The target is an Rrf2 family transcriptional regulator from an unclassified Treponema, possibly just one domain of it.

Target sequence: MVSAGTKYGLRFAVELAIRWGEGPIDAASAAKKRGIPESYLRKIASALRKTGLVAADRGQAGGYRLNLPPSSISVLDIYDALETPGSVPAGKPDPVDACWESFERELRERLGGTSLEDIARSFPEGPSDWNI

Starting binder: EGEGEERREERRFERYMQRASARYSFVQYRIEQLEAKGRKFSPELLKLAREMDDLYQRALSASSLEELKELFREFKKVFRELFELFREEERRNQ

The predicted pose of the binder on its target:
């Protein structure tokens, strides 16, 4: 199961991708836009910065931006930055563990196959059917 | 049939290669910036930079998607480690 922190982190990263090229994005604004609880923002931003995927501008007036084009960042990159590895049972390995390894490989394959750009393209950037 | 599968694999290969190239270019840019400021690099940073160069050259020569995906997995680890060291260098120099 993917953690709530990781799901919120993907929302944050996708908002940066949707607004790629607009300059630094205010984290609180992005969180409000994507329904991300404020309690998760610091952890998300810190984790994404440690990976080199996101840069923070200095000062209070600064914001966040992607360091790489959205097409070059996968959902797997976000997952790896935020998801804590599952615990491994103590004791000797069991043959059933190969089943979990196979599932994890399949999940990672699926996550790696989707870029932030892929997701961002599914959002209408400007109003098309909304405004009068 | 086989043409559709081969085309899909080629597109995925190109996407992985693009992802590697973007990271490589970003790292090279950061190294150039630090050199322009007269910074000296730690042995650890230089070792990781050489490792990234090696992985990138091997990625350019990869002959299958599976090989490229494996190389890219390692490439991302080195990228993350290098970025941590870049942050340390910036902290040290105000």
């Amino acid at each position: 199961m993917v953690s709530a922190g990781t799901k919120y982190g993907l929302r944050f990263a996708v908002e940066l991708a949707i607004r790629w090229g607009e300059g630094p994005i205010d984290a609180a604004s992005a969180a409000k836009k994507r329904g991300i609880p404020e309690s998760y923002l610091r952890k998300i931003a810190s984790a994404l910065r440690k990976t080199g995927l996101v840069a923070a501008d200095r000062g209070q007036a600064g914001g966040y931006r992607l360091n790489l084009p959205p097409s070059s960042i996968s959902v797997l990159d976000i997952y790896d930055a935020l998801e804590t590895p599952g615990s491994v049972p103590a004791g000797k390995p069991d043959p059933v563990d190969a089943c979990w390894e196979s599932f994890e490989r399949e999940l990672r394959e699926r996550l790696g196959g989707t870029s932030l750009e892929d997701i961002a393209r599914s959002f209408p950037e400007g109003p098309s059917d909304w405004n009068i | 049939e086989g043409e559709g599968e081969e085309r899909r694999e080629e597109r995925r290969f190109e996407r992985y290669m693009q992802r590697a190239s973007a990271r490589y270019s970003f790292v090279q840019y950061r190294i150039e910036q630090l050199e322009a400021k007269g910074r000296k690099f730690s042995p650890e940073l230089l070792k990781l930079a050489r490792e990234m160069d090696d992985l990138y050259q091997r990625a350019l020569s990869a002959s299958s998607l599976e090989e490229l995906k494996e190389l890219f997995r390692e490439f991302k680890k080195v990228f993350r480690e290098l970025f941590e060291l870049f942050r340390e260098e910036e902290r040290r120099n105000q």

Every structure and effect described here is a prediction, and none rests on a binding measurement.

The first mutant combined R19Q, F83K and E84K. In the starting binder, Arg19 on helix 1 lay against target Ser72 and hydrogen-bonded to the Gly112 backbone. On helix 3, Phe83 covered target Gly52 and Glu84 grazed Lys50. The predicted effect was strongly negative. The binder adopted a different pose, with Gln19 against target Pro69 and Lys83 bonding to the Ser72 backbone and Asp77. The new lysine may have favored an acidic partner over the Gly52 surface.

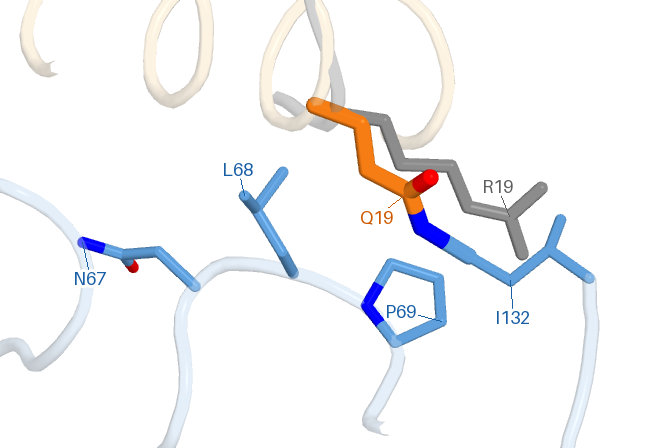
R19Q near target Asn67, Leu68 and Pro69, with the old binder laid onto the new pose (old side chain gray, new one orange, target blue). Dashes in these pictures mark polar contacts in a single prediction; a bond that most other predictions lack is treated as absent in the text.

Next came A22V, R23H and K76Y. Binder Ala22 had skimmed target Leu68, Pro69 and Ser72. Arg23 had rested on Leu68, hydrogen-bonded to the Ser72 backbone and, like binder Lys76, formed a salt bridge with target Asp77. This mutant scored far below the start and could not be placed reliably. Removing both positive partners of Asp77 was a plausible cause.

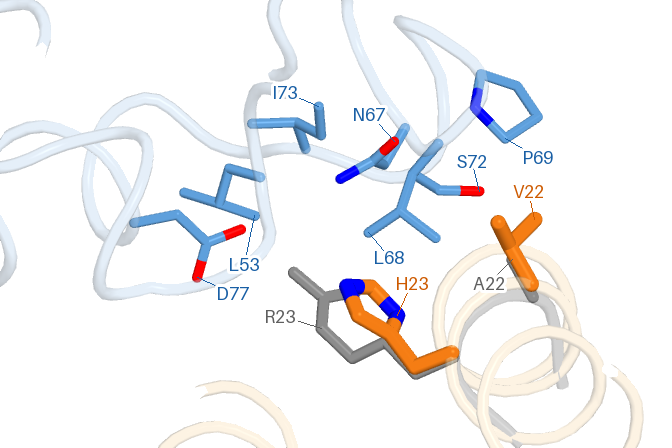
R23H and A22V laid onto the earlier pose, near target Leu68, Ser72 and Asp77.

R15A, Q18W and E84D altered the binder's Arg15 salt bridge to target Asp118, its Gln18 hydrogen bond to Ser71 and its faint Glu84 contact with Lys50. Predicted affinity was much lower. No trustworthy pose emerged, so the cause was unclear, though tryptophan may have been too bulky beside target Ser71.

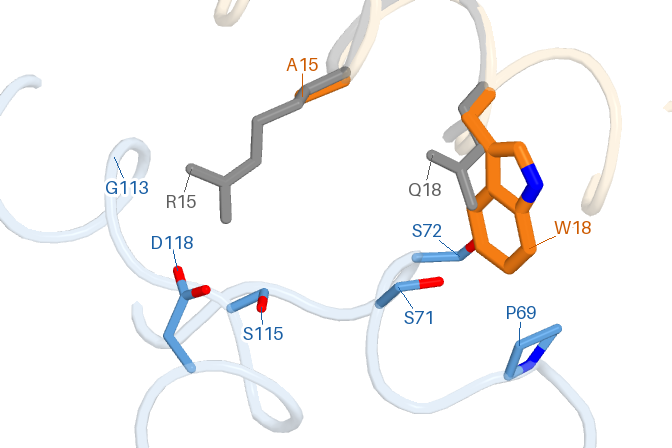
Q18W and R15A laid onto the earlier pose, near target Ser71 and Asp118.

R23M, K69N and Q94W replaced the binder's Arg23, the Lys69 that paired with target Glu109, and the terminal Gln94, which had no steady contact. The result fell far below the start, with an uncertain binding mode. Methionine could mimic arginine's greasy stem but not its charge or hydrogen bonding, which probably mattered here.

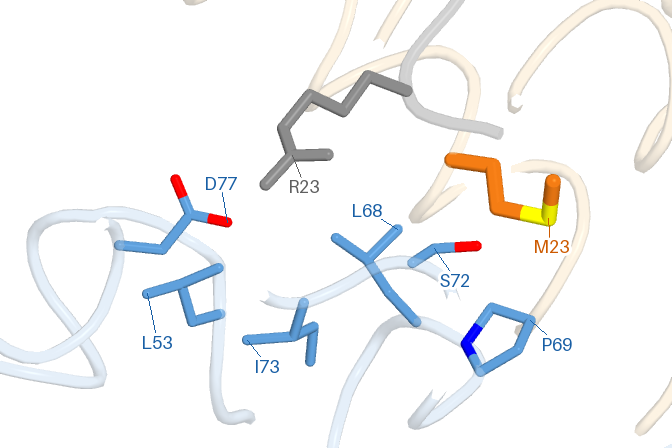
R23M beside target Leu68, Ser72 and Asp77.

With R15E, K69Y and R87L, the changes fell on the binder's bridges to target Asp118 and Glu109, and on Arg87, which sat near the like-charged target Arg49. Predicted affinity was essentially unchanged, and the start remained the current lead. Glu15 made no steady contact, Tyr69 brushed target Arg108 and Glu109, and Leu87 settled against Arg49 and Lys50. Either those bridges were worth little, or relieving the repulsion offset their loss.

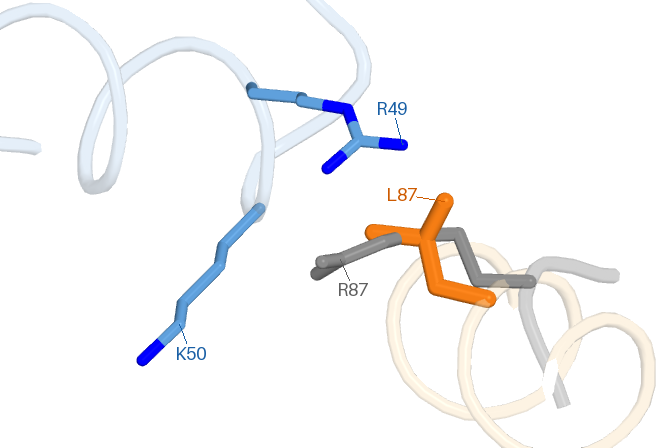
R87L next to target Arg49 and Lys50.

Another mutant carried R19Q, F83N and R91D. Binder Arg19 had touched target Ser72 and Gly112, Phe83 had covered Gly52, and Arg91 had no steady partner. The predicted effect was positive, and this became the current lead. Gln19 stayed against Ser72 and Asn83 against Gly52, Asp91 remained free, and binder Arg15 gained a hydrogen bond to the target Gly113 backbone. No single change could be credited, but R19Q was evidently tolerable, which cast suspicion on the lysines in the first mutant.

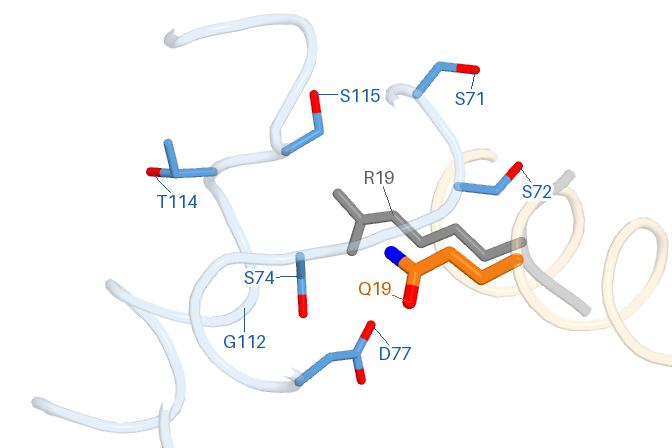
R19Q near target Ser72, Asp77 and Gly112.

On that lead, R15I, K76M and R87L replaced the binder side chains that bonded to target Gly113 and Asp118, bridged to Asp77 and sat near Arg49, respectively. It scored below the lead. Ile15 lay against Gly113 and Leu87 against Arg49 and Lys50, but Met76 only grazed Asp77, and binder Arg12 lost its bridge to target Glu109. Since the earlier mutant with Leu87 and no Arg15 had held level, losing Lys76 was the likeliest cause.

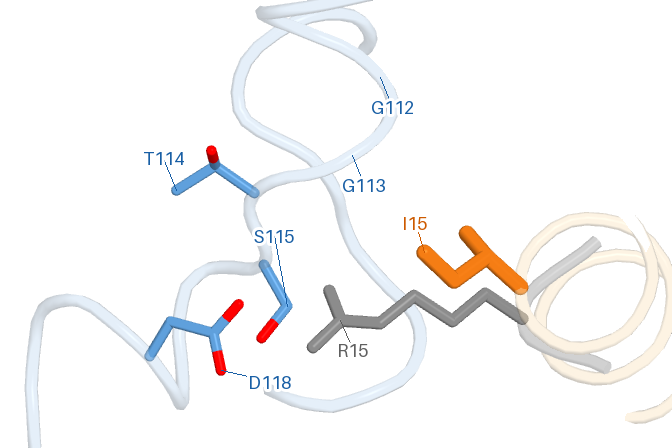
R15I near target Gly113 and Asp118.

A22T, K76E and E84Q followed. Binder Ala22 had lightly touched target Leu68, Pro69 and Ser72, Lys76 had paired with Asp77, and Glu84 now had no steady contact. Predicted affinity dropped sharply, and the pose was unreliable. Glutamate at 76 would face another acid, while a branched threonine might crowd the space at 22.

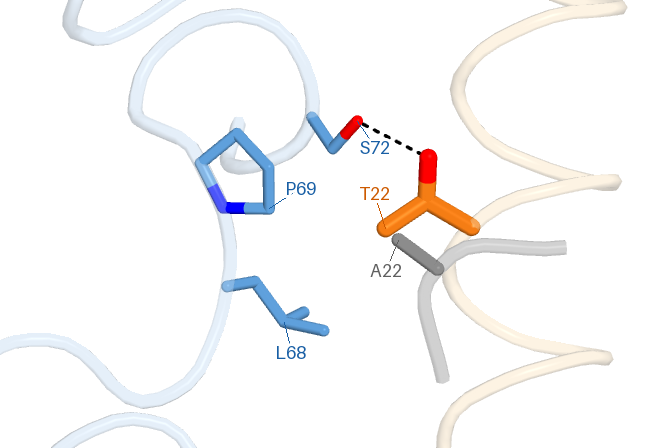
A22T facing target Leu68, Pro69 and Ser72.

Q19E, A22I and K69M changed the binder's Gln19 and Ala22, both by target Ser72, and the Lys69 that bridged to Glu109. The effect on predicted binding was strongly negative. Glu19 and Ile22 both met Ser72, but Glu19 brought a negative charge close to target Asp77. Met69 hardly reached Glu109, and binder Arg12 lost its bridge there too. Repulsion and lost charge pairing probably added up.

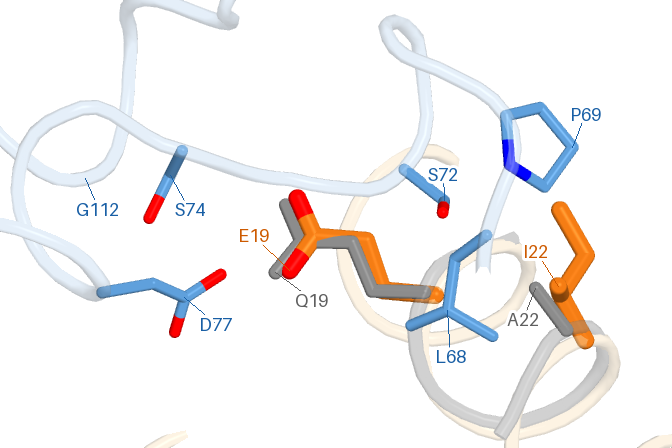
Q19E and A22I near target Pro69, Ser72 and Asp77.

The next mutant was Q19E, R23Y and R87K, at binder positions facing target Ser72, the Leu68/Ser72/Asp77 patch and Arg49. It scored far below the current lead and had no dependable placement. Adding an acid near Asp77 while removing its arginine partner likely spoiled the charge match.

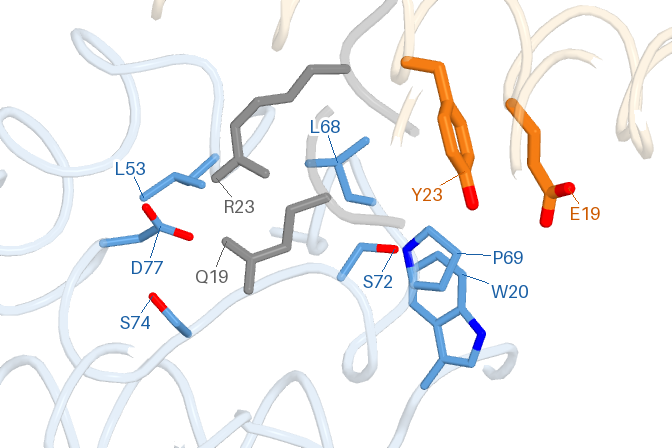
R23Y and Q19E near target Leu68, Ser72 and Asp77.

F26H, F79L and R80N targeted binder Phe26, which lay on target Asn67 and Leu68, Phe79, which covered Gly52, and Arg80, which skimmed Lys50 and Thr51. Predicted affinity was far lower, and the docking was uncertain. Glycine leaves backbone exposed for a flat ring to cover, and leucine suits a nonpolar neighbor, so both phenylalanines may have been hard to replace.

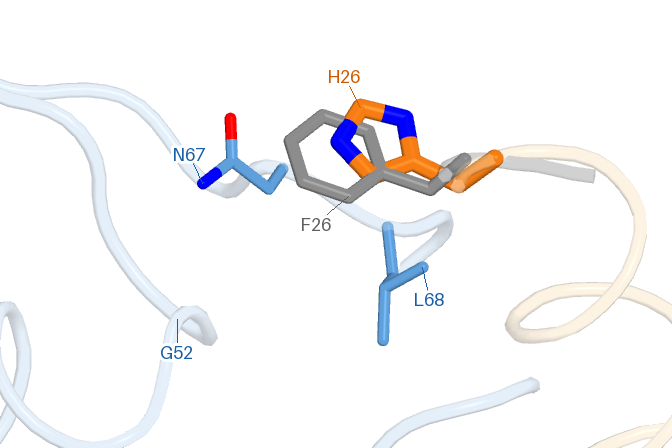
F26H beside target Gly52, Asn67 and Leu68.

R12E, K76G and R80Q replaced the binder's Arg12 (paired with target Glu109), Lys76 (paired with Asp77) and Arg80 (lightly touching Lys50 and Thr51). The predicted effect was heavily negative. Gln80 rested on Thr51, but Glu12 and Gly76 held no steady contact. Both salt bridges were gone, and glycine may also have weakened helix 3.

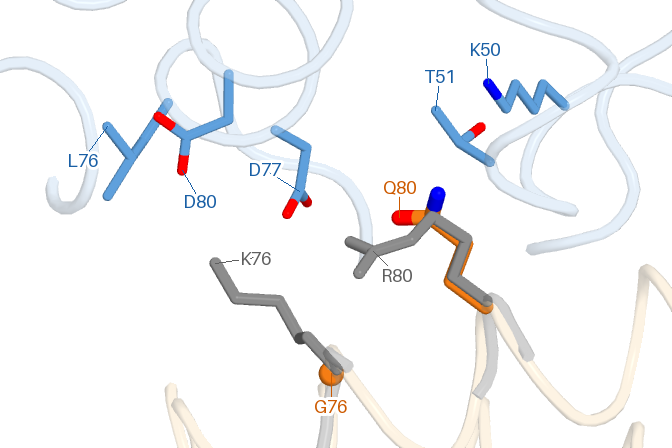
R80Q and K76G near target Thr51 and Asp77.

Then came R12M, R23N and F26M, changing the binder's bridges to target Glu109 and Asp77 and its ring against Asn67 and Leu68. This mutant ended far below the lead, without a credible pose. Asparagine was presumably too short to span arginine's contacts, and methionine offered no flat face to Leu68.

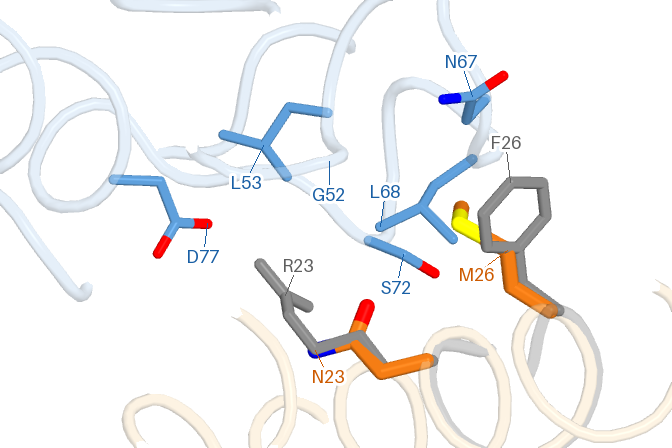
F26M and R23N laid onto the earlier pose, near target Asn67, Leu68 and Asp77.

R23Y, K76I and R80W swapped out the binder's partners for target Asp77, along with the Arg80 near Lys50 and Thr51. Predicted affinity was much lower, and the binder's position was unresolved. Nonpolar bulk apparently could not stand in for positive charge around that aspartate.

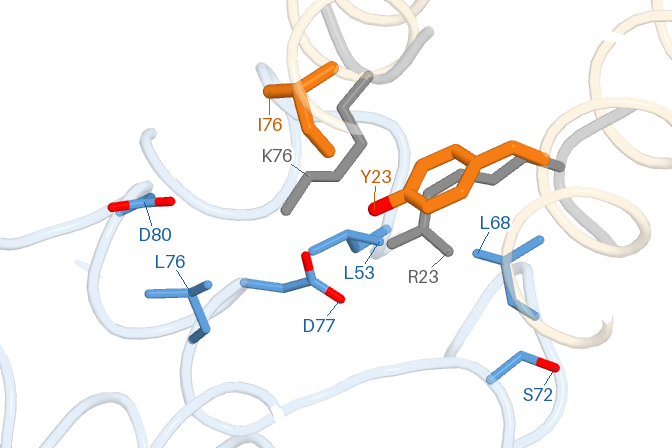
R23Y and K76I laid onto the earlier pose, near target Leu68, Leu76 and Asp77.

In the mutant with Q18K, R80I and R87M, the outgoing binder residues had hydrogen-bonded to target Ser71, skimmed Lys50 and Thr51, and sat close to Arg49, respectively. It scored above the current lead and replaced it. Lys18 lay against Ser71, Ile80 against Thr51 and Met87 against Arg49, while binder Asn83 gained hydrogen bonds to the backbone of target Arg49 and Lys50. Taking two arginines away from this basic patch plausibly let helix 3 seat better, though no change was tested alone.

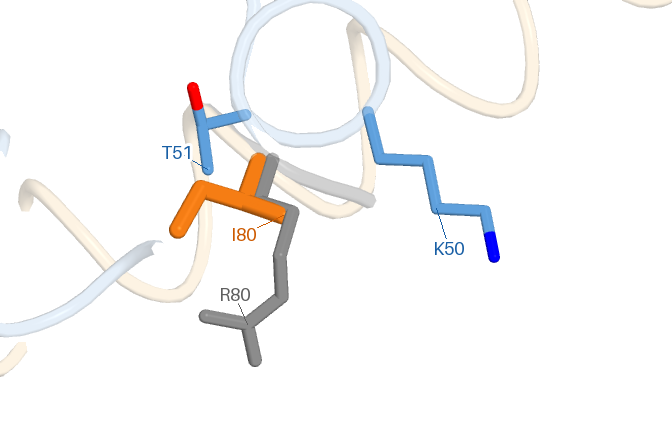
R80I against target Lys50 and Thr51.

Y16D, A22K and F79Y were made on the new lead. Binder Tyr16 had no steady contact, Ala22 skimmed target Leu68, Pro69 and Ser72, and Phe79 covered Gly52. The predicted effect was strongly negative, and no reliable pose was found. Lysine may not have fitted at 22, although an added hydroxyl at 79 or a helix destabilized by Asp16 could also have contributed.

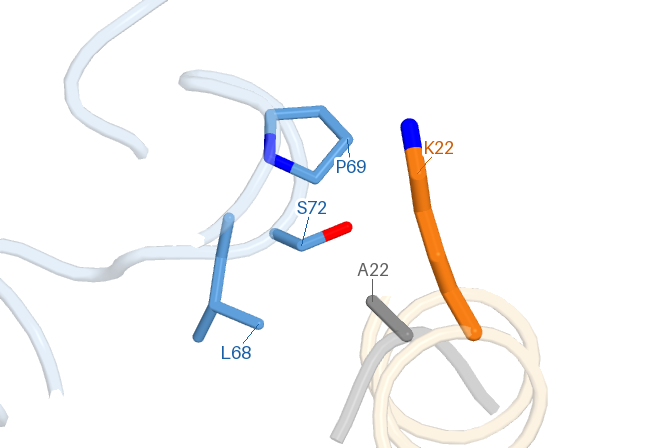
A22K laid onto the earlier pose, near target Leu68, Pro69 and Ser72.

R12E, F79L and Q94M changed binder Arg12, by now only grazing target Glu109, Phe79 over Gly52, and Gln94, which brushed Arg58. Predicted affinity was lower. Met94 rested on Arg58, but Glu12 had no steady partner, Leu79 only grazed Thr51, and binder Lys18 left target Ser71. Uncovering Gly52 or placing an acid near Glu109 could each explain the decline.

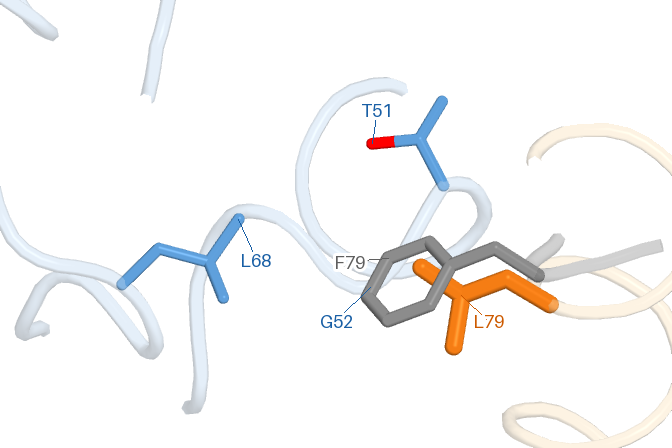
F79L near target Thr51, Gly52 and Leu68.

G2S, R15A and I31M replaced binder Arg15, which lay against target Gly113, and two residues without steady contacts. The mutant scored level with the current lead and was not kept. None of the new side chains engaged the target steadily, again suggesting that Arg15 was dispensable.

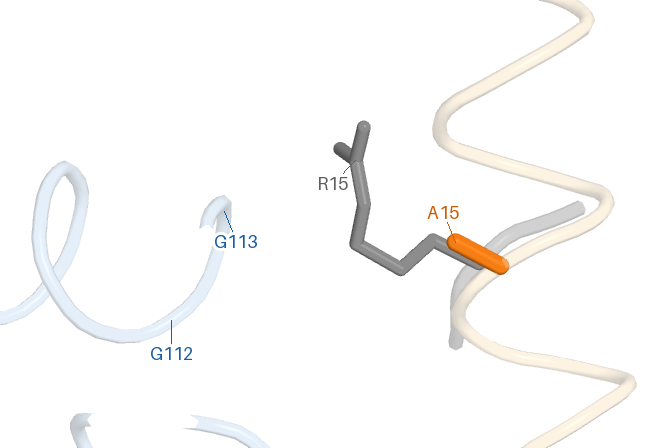
R15A near target Gly112 and Gly113.

The best design therefore carried Q18K, R19Q, R80I, F83N, R87M and R91D. It scored far above the start and had a confidently predicted interface.

Final binder: EGEGEERREERRFERYMKQASARYSFVQYRIEQLEAKGRKFSPELLKLAREMDDLYQRALSASSLEELKELFREFKKVFIELNELFMEEEDRNQ

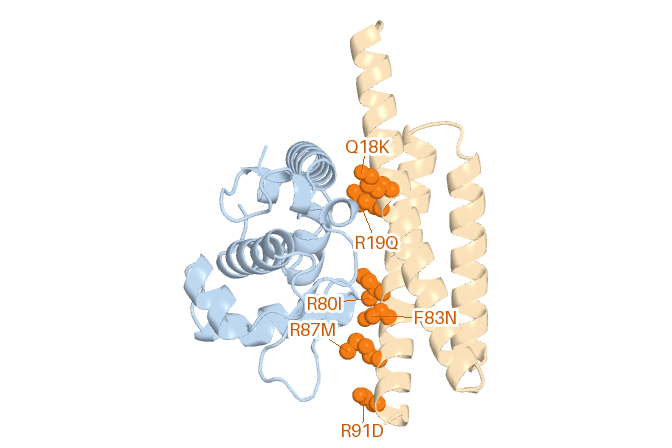
The final complex, with the target pale blue, the binder pale orange and side chains that differ from the start as orange spheres.

Although changes were always tested in groups, the predictions favor positive charge around target Asp77, supplied by binder Arg23 and Lys76. Arg23 also reaches Leu68 and the Ser72 backbone, and every mutant that replaced either residue scored lower. They also favor phenylalanines at binder 26 and 79, over target Asn67/Leu68 and Gly52, a small alanine at 22, and a neutral glutamine at 19 beside Ser72.

Along the target's Arg49 to Gly52 stretch, the predictions favor uncharged side chains: nonpolar Ile80 and Met87, with Asn83 hydrogen-bonding to the backbone. Binder Lys18 against Ser71 and Lys69 paired with Glu109 round out the interface, though the case for each is weaker, and position 15 appears tolerant. The features to avoid are acids at binder 12, 19 or 76, larger residues at 22, and positive charge at 83 or facing target Arg49 and Lys50.